Q: What surface does this binder cover on its target, a DUF192 domain-containing protein? The binder is a 65-residue minibinder.

Target sequence: MKLLVFLLAAAAAFPFAKPNAEVRLDSGGPANSVTAATEATALVIFRGDTVRAEVANTPETRGQGLMFRDAVPDGTGMLFVFDREAQRSFWMQNTFVALDVAWIDRNFVIVDIQQMEPETTDIHDGARPAMYALEVRQGWFAEKDIRVGDRCELIFSP

Starting binder: MTLEEQLDYYGSNDLSSDDDDETPEERKERIKKQKKEYEELLKEYPEEVKELKKEMREKQKKKNR

Predicted starting complex, target first:
Amino acid sequence: MKLLVFLLAAAAAFPFAKPNAEVRLDSGGPANSVTAATEATALVIFRGDTVRAEVANTPETRGQGLMFRDAVPDGTGMLFVFDREAQRSFWMQNTFVALDVAWIDRNFVIVDIQQMEPETTDIHDGARPAMYALEVRQGWFAEKDIRVGDRCELIFSP
Amino acid sequence: MTLEEQLDYYGSNDLSSDDDDETPEERKERIKKQKKEYEELLKEYPEEVKELKKEMREKQKKKNR
């Protein structure tokens, strides 16, 4: 009896309501289609160390970078993705967190690393053309013994 | 352009160009001009820029929650 009423009410009541009260997100379930509402992410893996990175793959997201952030926690960062290997340059306008940047070629090899100071307009030109750039908290690469010539693996969220 | 639009434009972290015809010399001049415009903006509107950066920082905190 109560089961029948619930079934009929559920069928009739759903056209206008967003079901946001009972959403429980399992990793790997259909609810992971939330990627349309969240920023793209990637894992950048150097042997035994991983950066969980936000992906900047549009002019808008690359231009924003890590501007206005209060912190970049260890093991996190931003992966800049370009459509071709070329000269890539950055500065620290409106960026309050000290960062390191690694330029990464199309073969996933770090070709340059530079340290960038907050709120400076020094131009950071990569020493070699790059397909990607990875920004992390300043000091993180050195602490993990990650150097120019190291290779990474990139794993993008679906 | 509004002050917010100018701050965004001249403050872009990615100095790369989408123009395949841009020479290295043209790239250097473009970036030099962008840096000069930003410095002039700070000089002309120092308190307004300070307040606008504070507002943008607060907006970013709300996005990251």

A: Mostly loops, mixing hydrophobic target residues such as F68, F90 and W91 with charged ones such as R62, D70 and R84. The binder's loop after helix 1 hydrogen-bonds to the target backbone, helix 2 lies against target W91 and I123, and helix 3 covers target F68 and D70. Every structure and binding outcome here comes from computation rather than experiment.

Q: Taking the best design so far as the parent, what is the expected outcome of R27H?

A: Probably unchanged binding. In helix 2, R27 rests against target Q87 and hydrogen-bonds to S89. Histidine only grazes target S89 and D125, so the arginine's contacts seem dispensable. The parent stays.

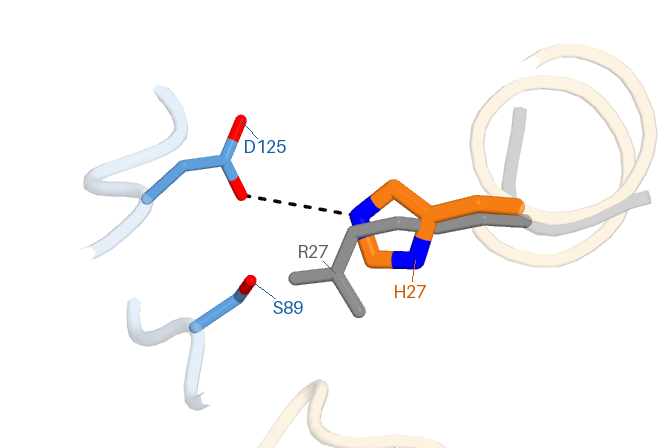
R27H near target S89 and D125, with the old side chain gray, the new one orange and target residues blue. Dashes in these pictures mark polar contacts in a single prediction; the text goes by what most predictions agree on, which may be fewer bonds.

Q: How does N13I rate as a mutation?

A: Neutral, most likely, and it is not kept. This loop residue retains its backbone hydrogen bonds with target G63 and W91. Isoleucine gives up a hydrogen bond to target T95 but adds packing against G65, F80, F90 and W91, perhaps an even trade.

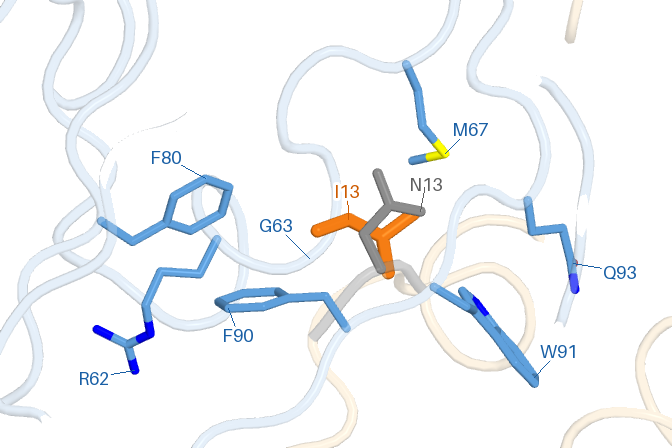
N13I among target G63, M67, F80, F90 and W91.

Q: Is binding lower or higher after Q60F?

A: Neither; it is predicted to be essentially the same, so Q60 stays. Both side chains reach from helix 3 to target F68 and R69, and the aromatic ring finds no new partner.

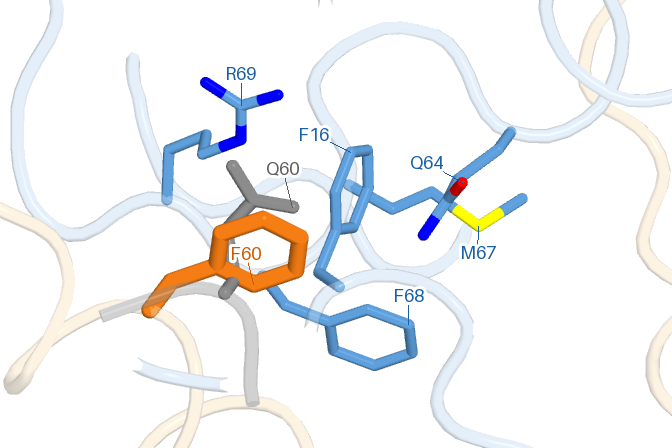
Q60F beside target F68 and R69.

Q: Should L15K be avoided?

A: Not necessarily; it is modelled as neutral, though not adopted. In the binder's loop, leucine nestles against target S89, F90, W91 and I123. Lysine loses F90 and I123 but keeps the backbone bond to S89. Binder S16 also gains a backbone bond to that residue, which may help compensate.

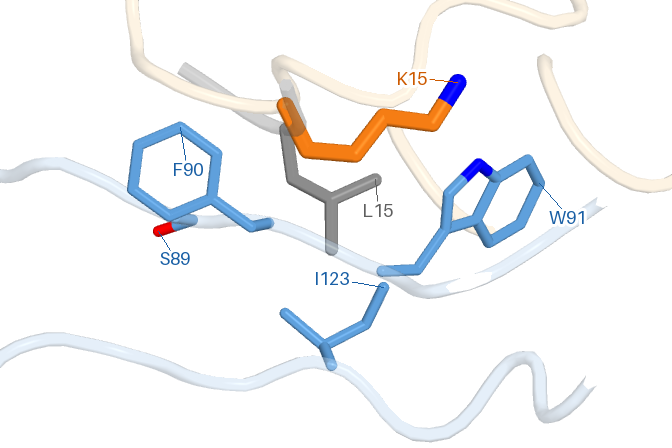
L15K with target S89, F90, W91 and I123.

Q: Does E39H weaken or strengthen the association?

A: It is expected to do neither, and the parent stands. Neither side chain at this helix 2 position makes lasting contact with the target, and hydrogen bonds gained elsewhere bring no evident benefit.

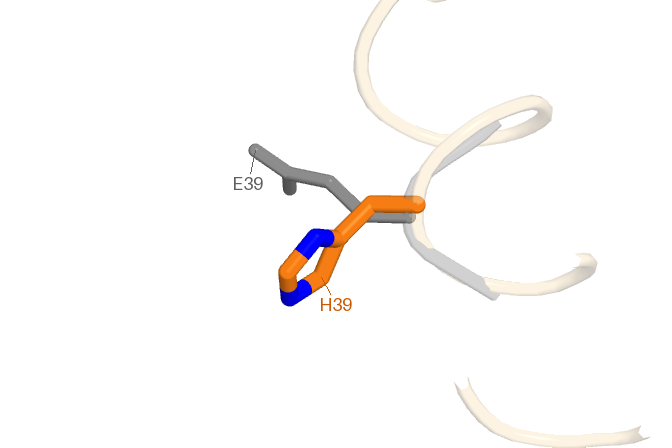
E39H, with no target residue close enough to draw.

Q: Does S12T make a better or a worse binder?

A: Neither; predicted binding stays comparable, so S12 remains. This loop position hydrogen-bonds to target W91 through its backbone, which threonine offers just as serine does.

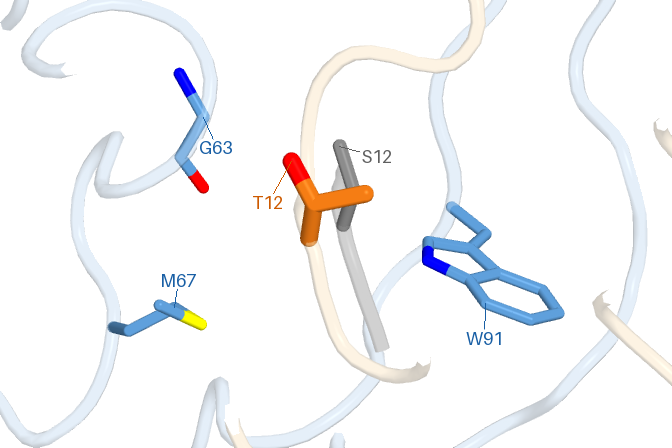
S12T near target G63, M67 and W91.

Q: What outcome is expected for D8M/D20P?

A: Probably improved binding, and this mutant becomes the parent. In helix 1, D8 has no stable partner, whereas methionine lies against target Q64 and M67. In the loop, proline gives up the salt bridge from D20 to target R84 and only brushes that residue. The new nonpolar packing plausibly helps, and proline may stiffen the loop, but neither mutation can be credited alone.

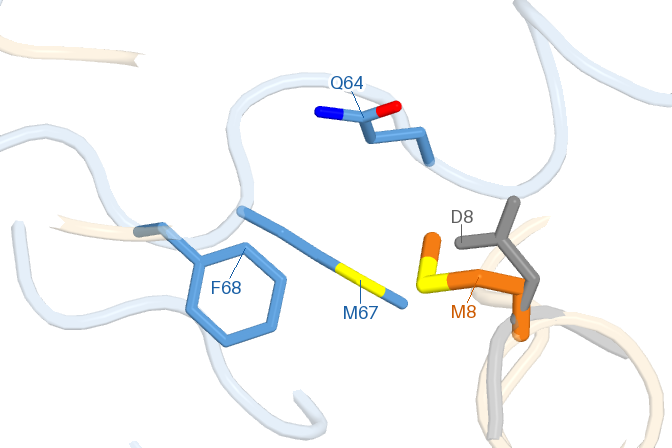
D8M beside target Q64, M67 and F68.

Q: How would you rate D14G/R27M?

A: Most likely neutral for predicted binding, so the parent is retained. Glycine removes the loop aspartate's salt bridge to target R62 and its contact with F82. Methionine rests on target Q87, replacing the salt bridge that R27 makes to target D125 in this parent. The binder also shifts on the target, making the separate effects hard to read.

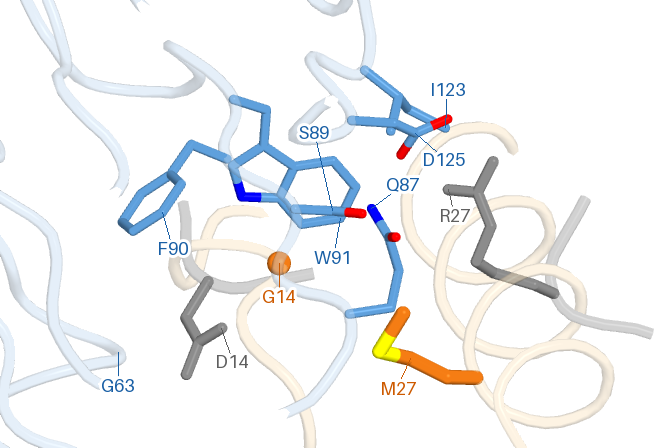
D14G/R27M with target G63, Q87, F90 and D125.

Q: Does binding come out lower or higher with K61R?

A: Higher, by prediction, and R61 is carried forward. Both residues sit in helix 3, touch target D70 and form a salt bridge with it. Arginine's broad guanidinium group may pair better with the carboxylate, though the contacts themselves show no difference.

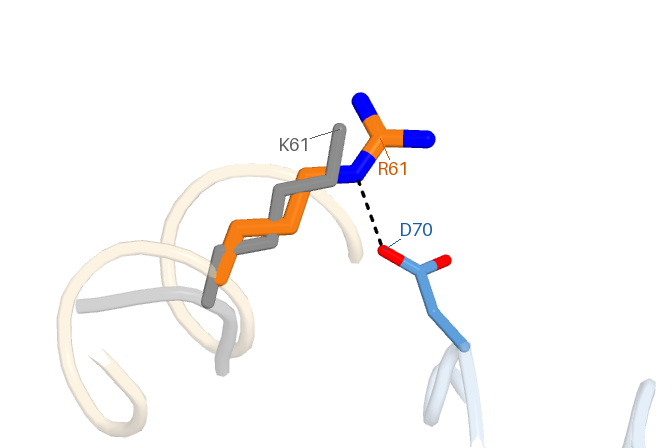
K61R beside target D70.

Q: Is M56V a mutation to avoid?

A: Yes, computed binding drops, so M56 stays. Either side chain meets target F68 from helix 3, leaving no lost contact to blame. Short, branched valine may cover the ring less well than flexible methionine, and it generally suits helices less.

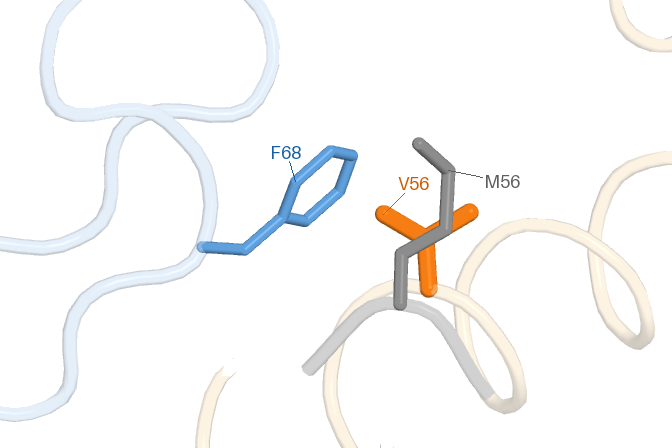
M56V beside target F68.

Q: Does the R27D mutant weaken or strengthen the association?

A: It is predicted to strengthen it, and D27 joins the parent. Arginine's hydrogen bond to target S89 and salt bridge to D125 disappear, and aspartate merely skims target Q87, so local contacts do not explain the gain. The effect may be indirect: among other changes, binder L7 now meets target N94, and binder P20 settles against target R84.

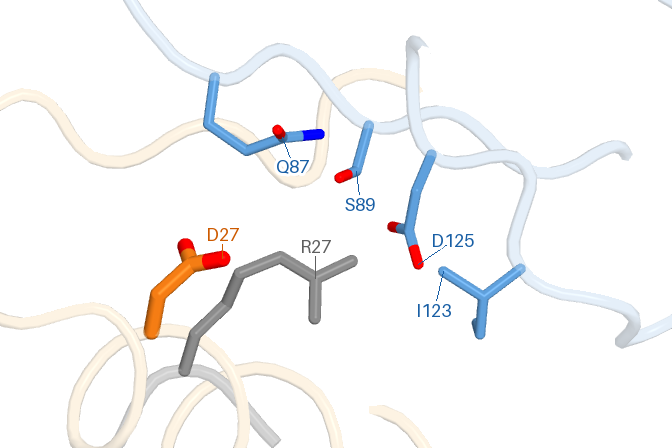
R27D near target Q87, S89, I123 and D125.

Q: Is the binder better or worse with N13Q?

A: Neither; it is modelled as comparable, and N13 stays. The longer amide exchanges hydrogen bonds to target T95 and the backbone of W91 and Q93 for bonds to target E135 and the backbone of L66. As with isoleucine, its own backbone bonds survive, which may explain the tolerance.

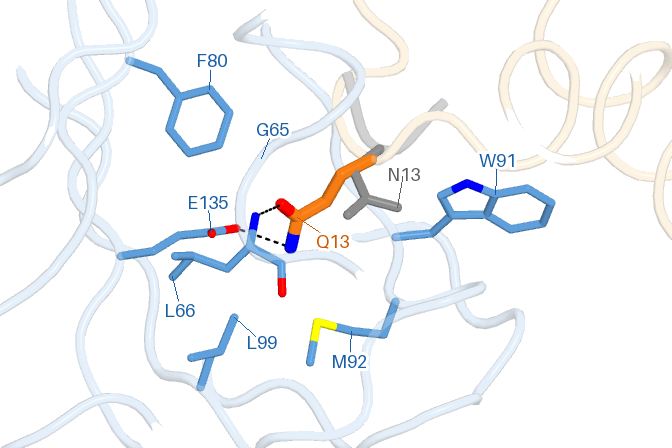
N13Q among target L66, W91 and E135.

Q: What is the expected outcome of Y10L/L15V?

A: Probably diminished binding, so neither is kept. Position 10 in helix 1 hardly reaches target W91 with either side chain. Valine at 15 loses target I123, and binder M8 loses target Q64. Yet L15K also loses I123 with no predicted penalty, so that contact alone is an unconvincing explanation, and either mutation could be responsible.

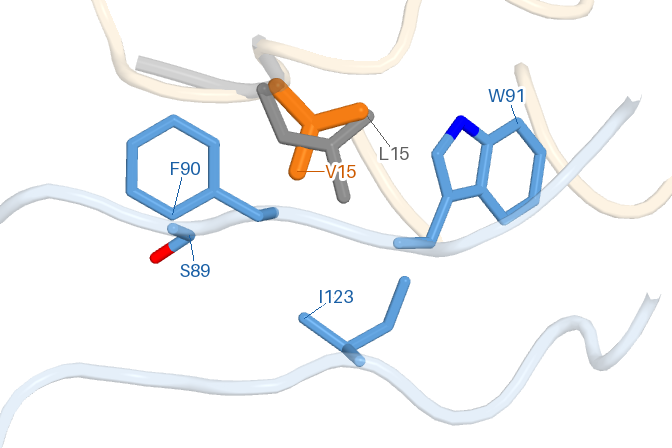
L15V with target S89, F90, W91 and I123.

Q: How does D14E/S16R rate?

A: Very harmful, most likely: predicted binding falls sharply and the parent stays. Glutamate keeps the salt bridge to target R62 but loses F82. Arginine at 16 touches target R88 as serine does, putting like charges together. Binder N13 also loses hydrogen bonds to the backbone of target W91 and Q93, suggesting that the pair unsettles the loop.

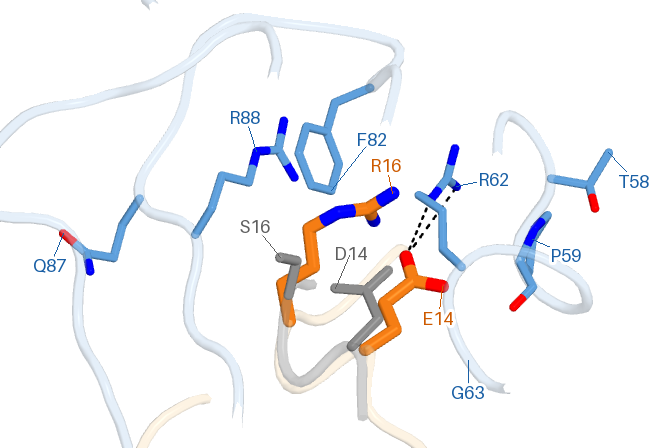
D14E/S16R near target R62, F82 and R88.

Q: Is binding lower or higher after D14N/Y38V?

A: Lower in the predictions, so the parent is unchanged. Asparagine adds contact with target F80 and F90 but has no charge to pair with R62. In helix 2, valine still touches target W91 and Q93 but lacks tyrosine's hydrogen bonds to Q93 and N94. Either polar loss may matter, although D14G/R27M shows that the salt bridge is not always required.

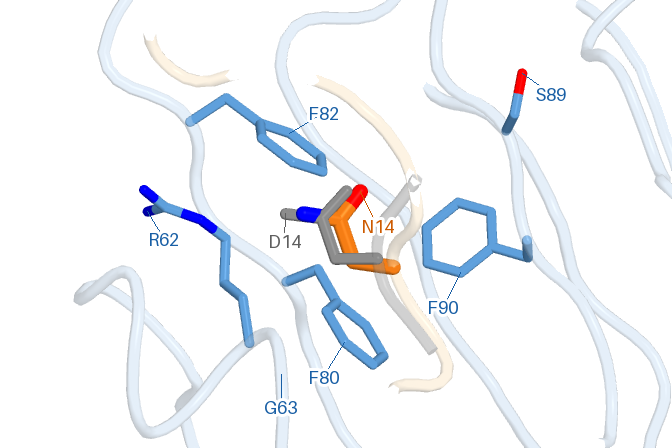
D14N among target R62, F80, F82 and F90.

Q: Should M8S/D14N be avoided?

A: Yes, modelled binding drops steeply, and the pair is not kept. Methionine spans target Q64, M67 and F68, whereas serine only grazes M67 and N94. Asparagine again forfeits the salt bridge to target R62. The result fits a useful role for methionine's packing, without isolating it.

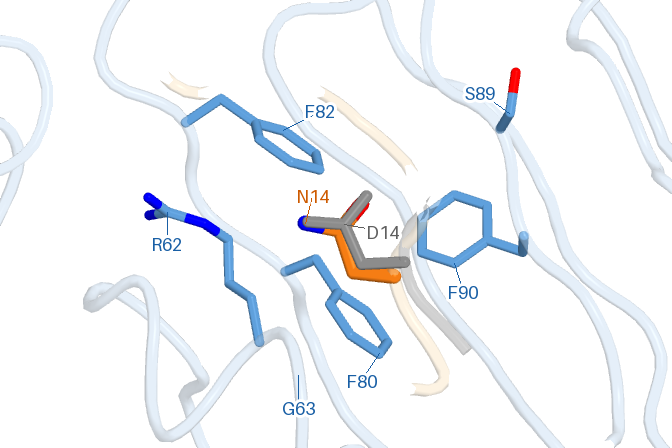
D14N with target R62, F82 and F90.

Q: Which design ranks best overall?

A: The one carrying D8M/D20P/R27D/K61R. It is predicted to bind far better than the start, and its interface is modelled with confidence.

Final binder: MTLEEQLMYYGSNDLSSDDPDETPEEDKERIKKQKKEYEELLKEYPEEVKELKKEMREKQRKKNR

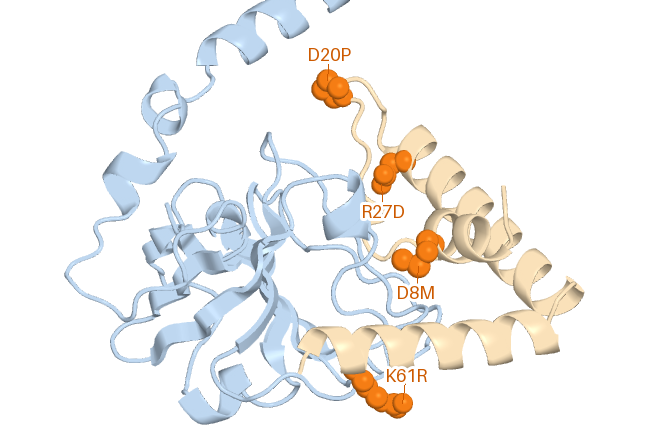
The whole final complex, with the target pale blue, the binder pale orange and side chains that differ from the start as orange spheres.

Q: What does this target want from a binder?

A: The predictions favor a binder whose backbone at positions 11 to 15 hydrogen-bonds to target G63, S89 and W91. Side chains at binder positions 12, 13 and 15 have some freedom, though no replacement tried improves on serine, asparagine and leucine.

Around that loop, they favor long, flexible nonpolar side chains: methionine at 8 against target M67 and F68, and at 56 against F68. The best design also has tyrosine at 38 bonding to target Q93 and N94, aspartate at 14 facing target R62, and proline at 20 against target R84. Arginine is preferred to lysine at 61, opposite target D70, and aspartate to arginine at 27, despite making little contact.

They disfavor valine at 56 and the pairs Y10L/L15V and D14N/Y38V, and most strongly D14E/S16R and M8S/D14N, with the blame within each pair unresolved.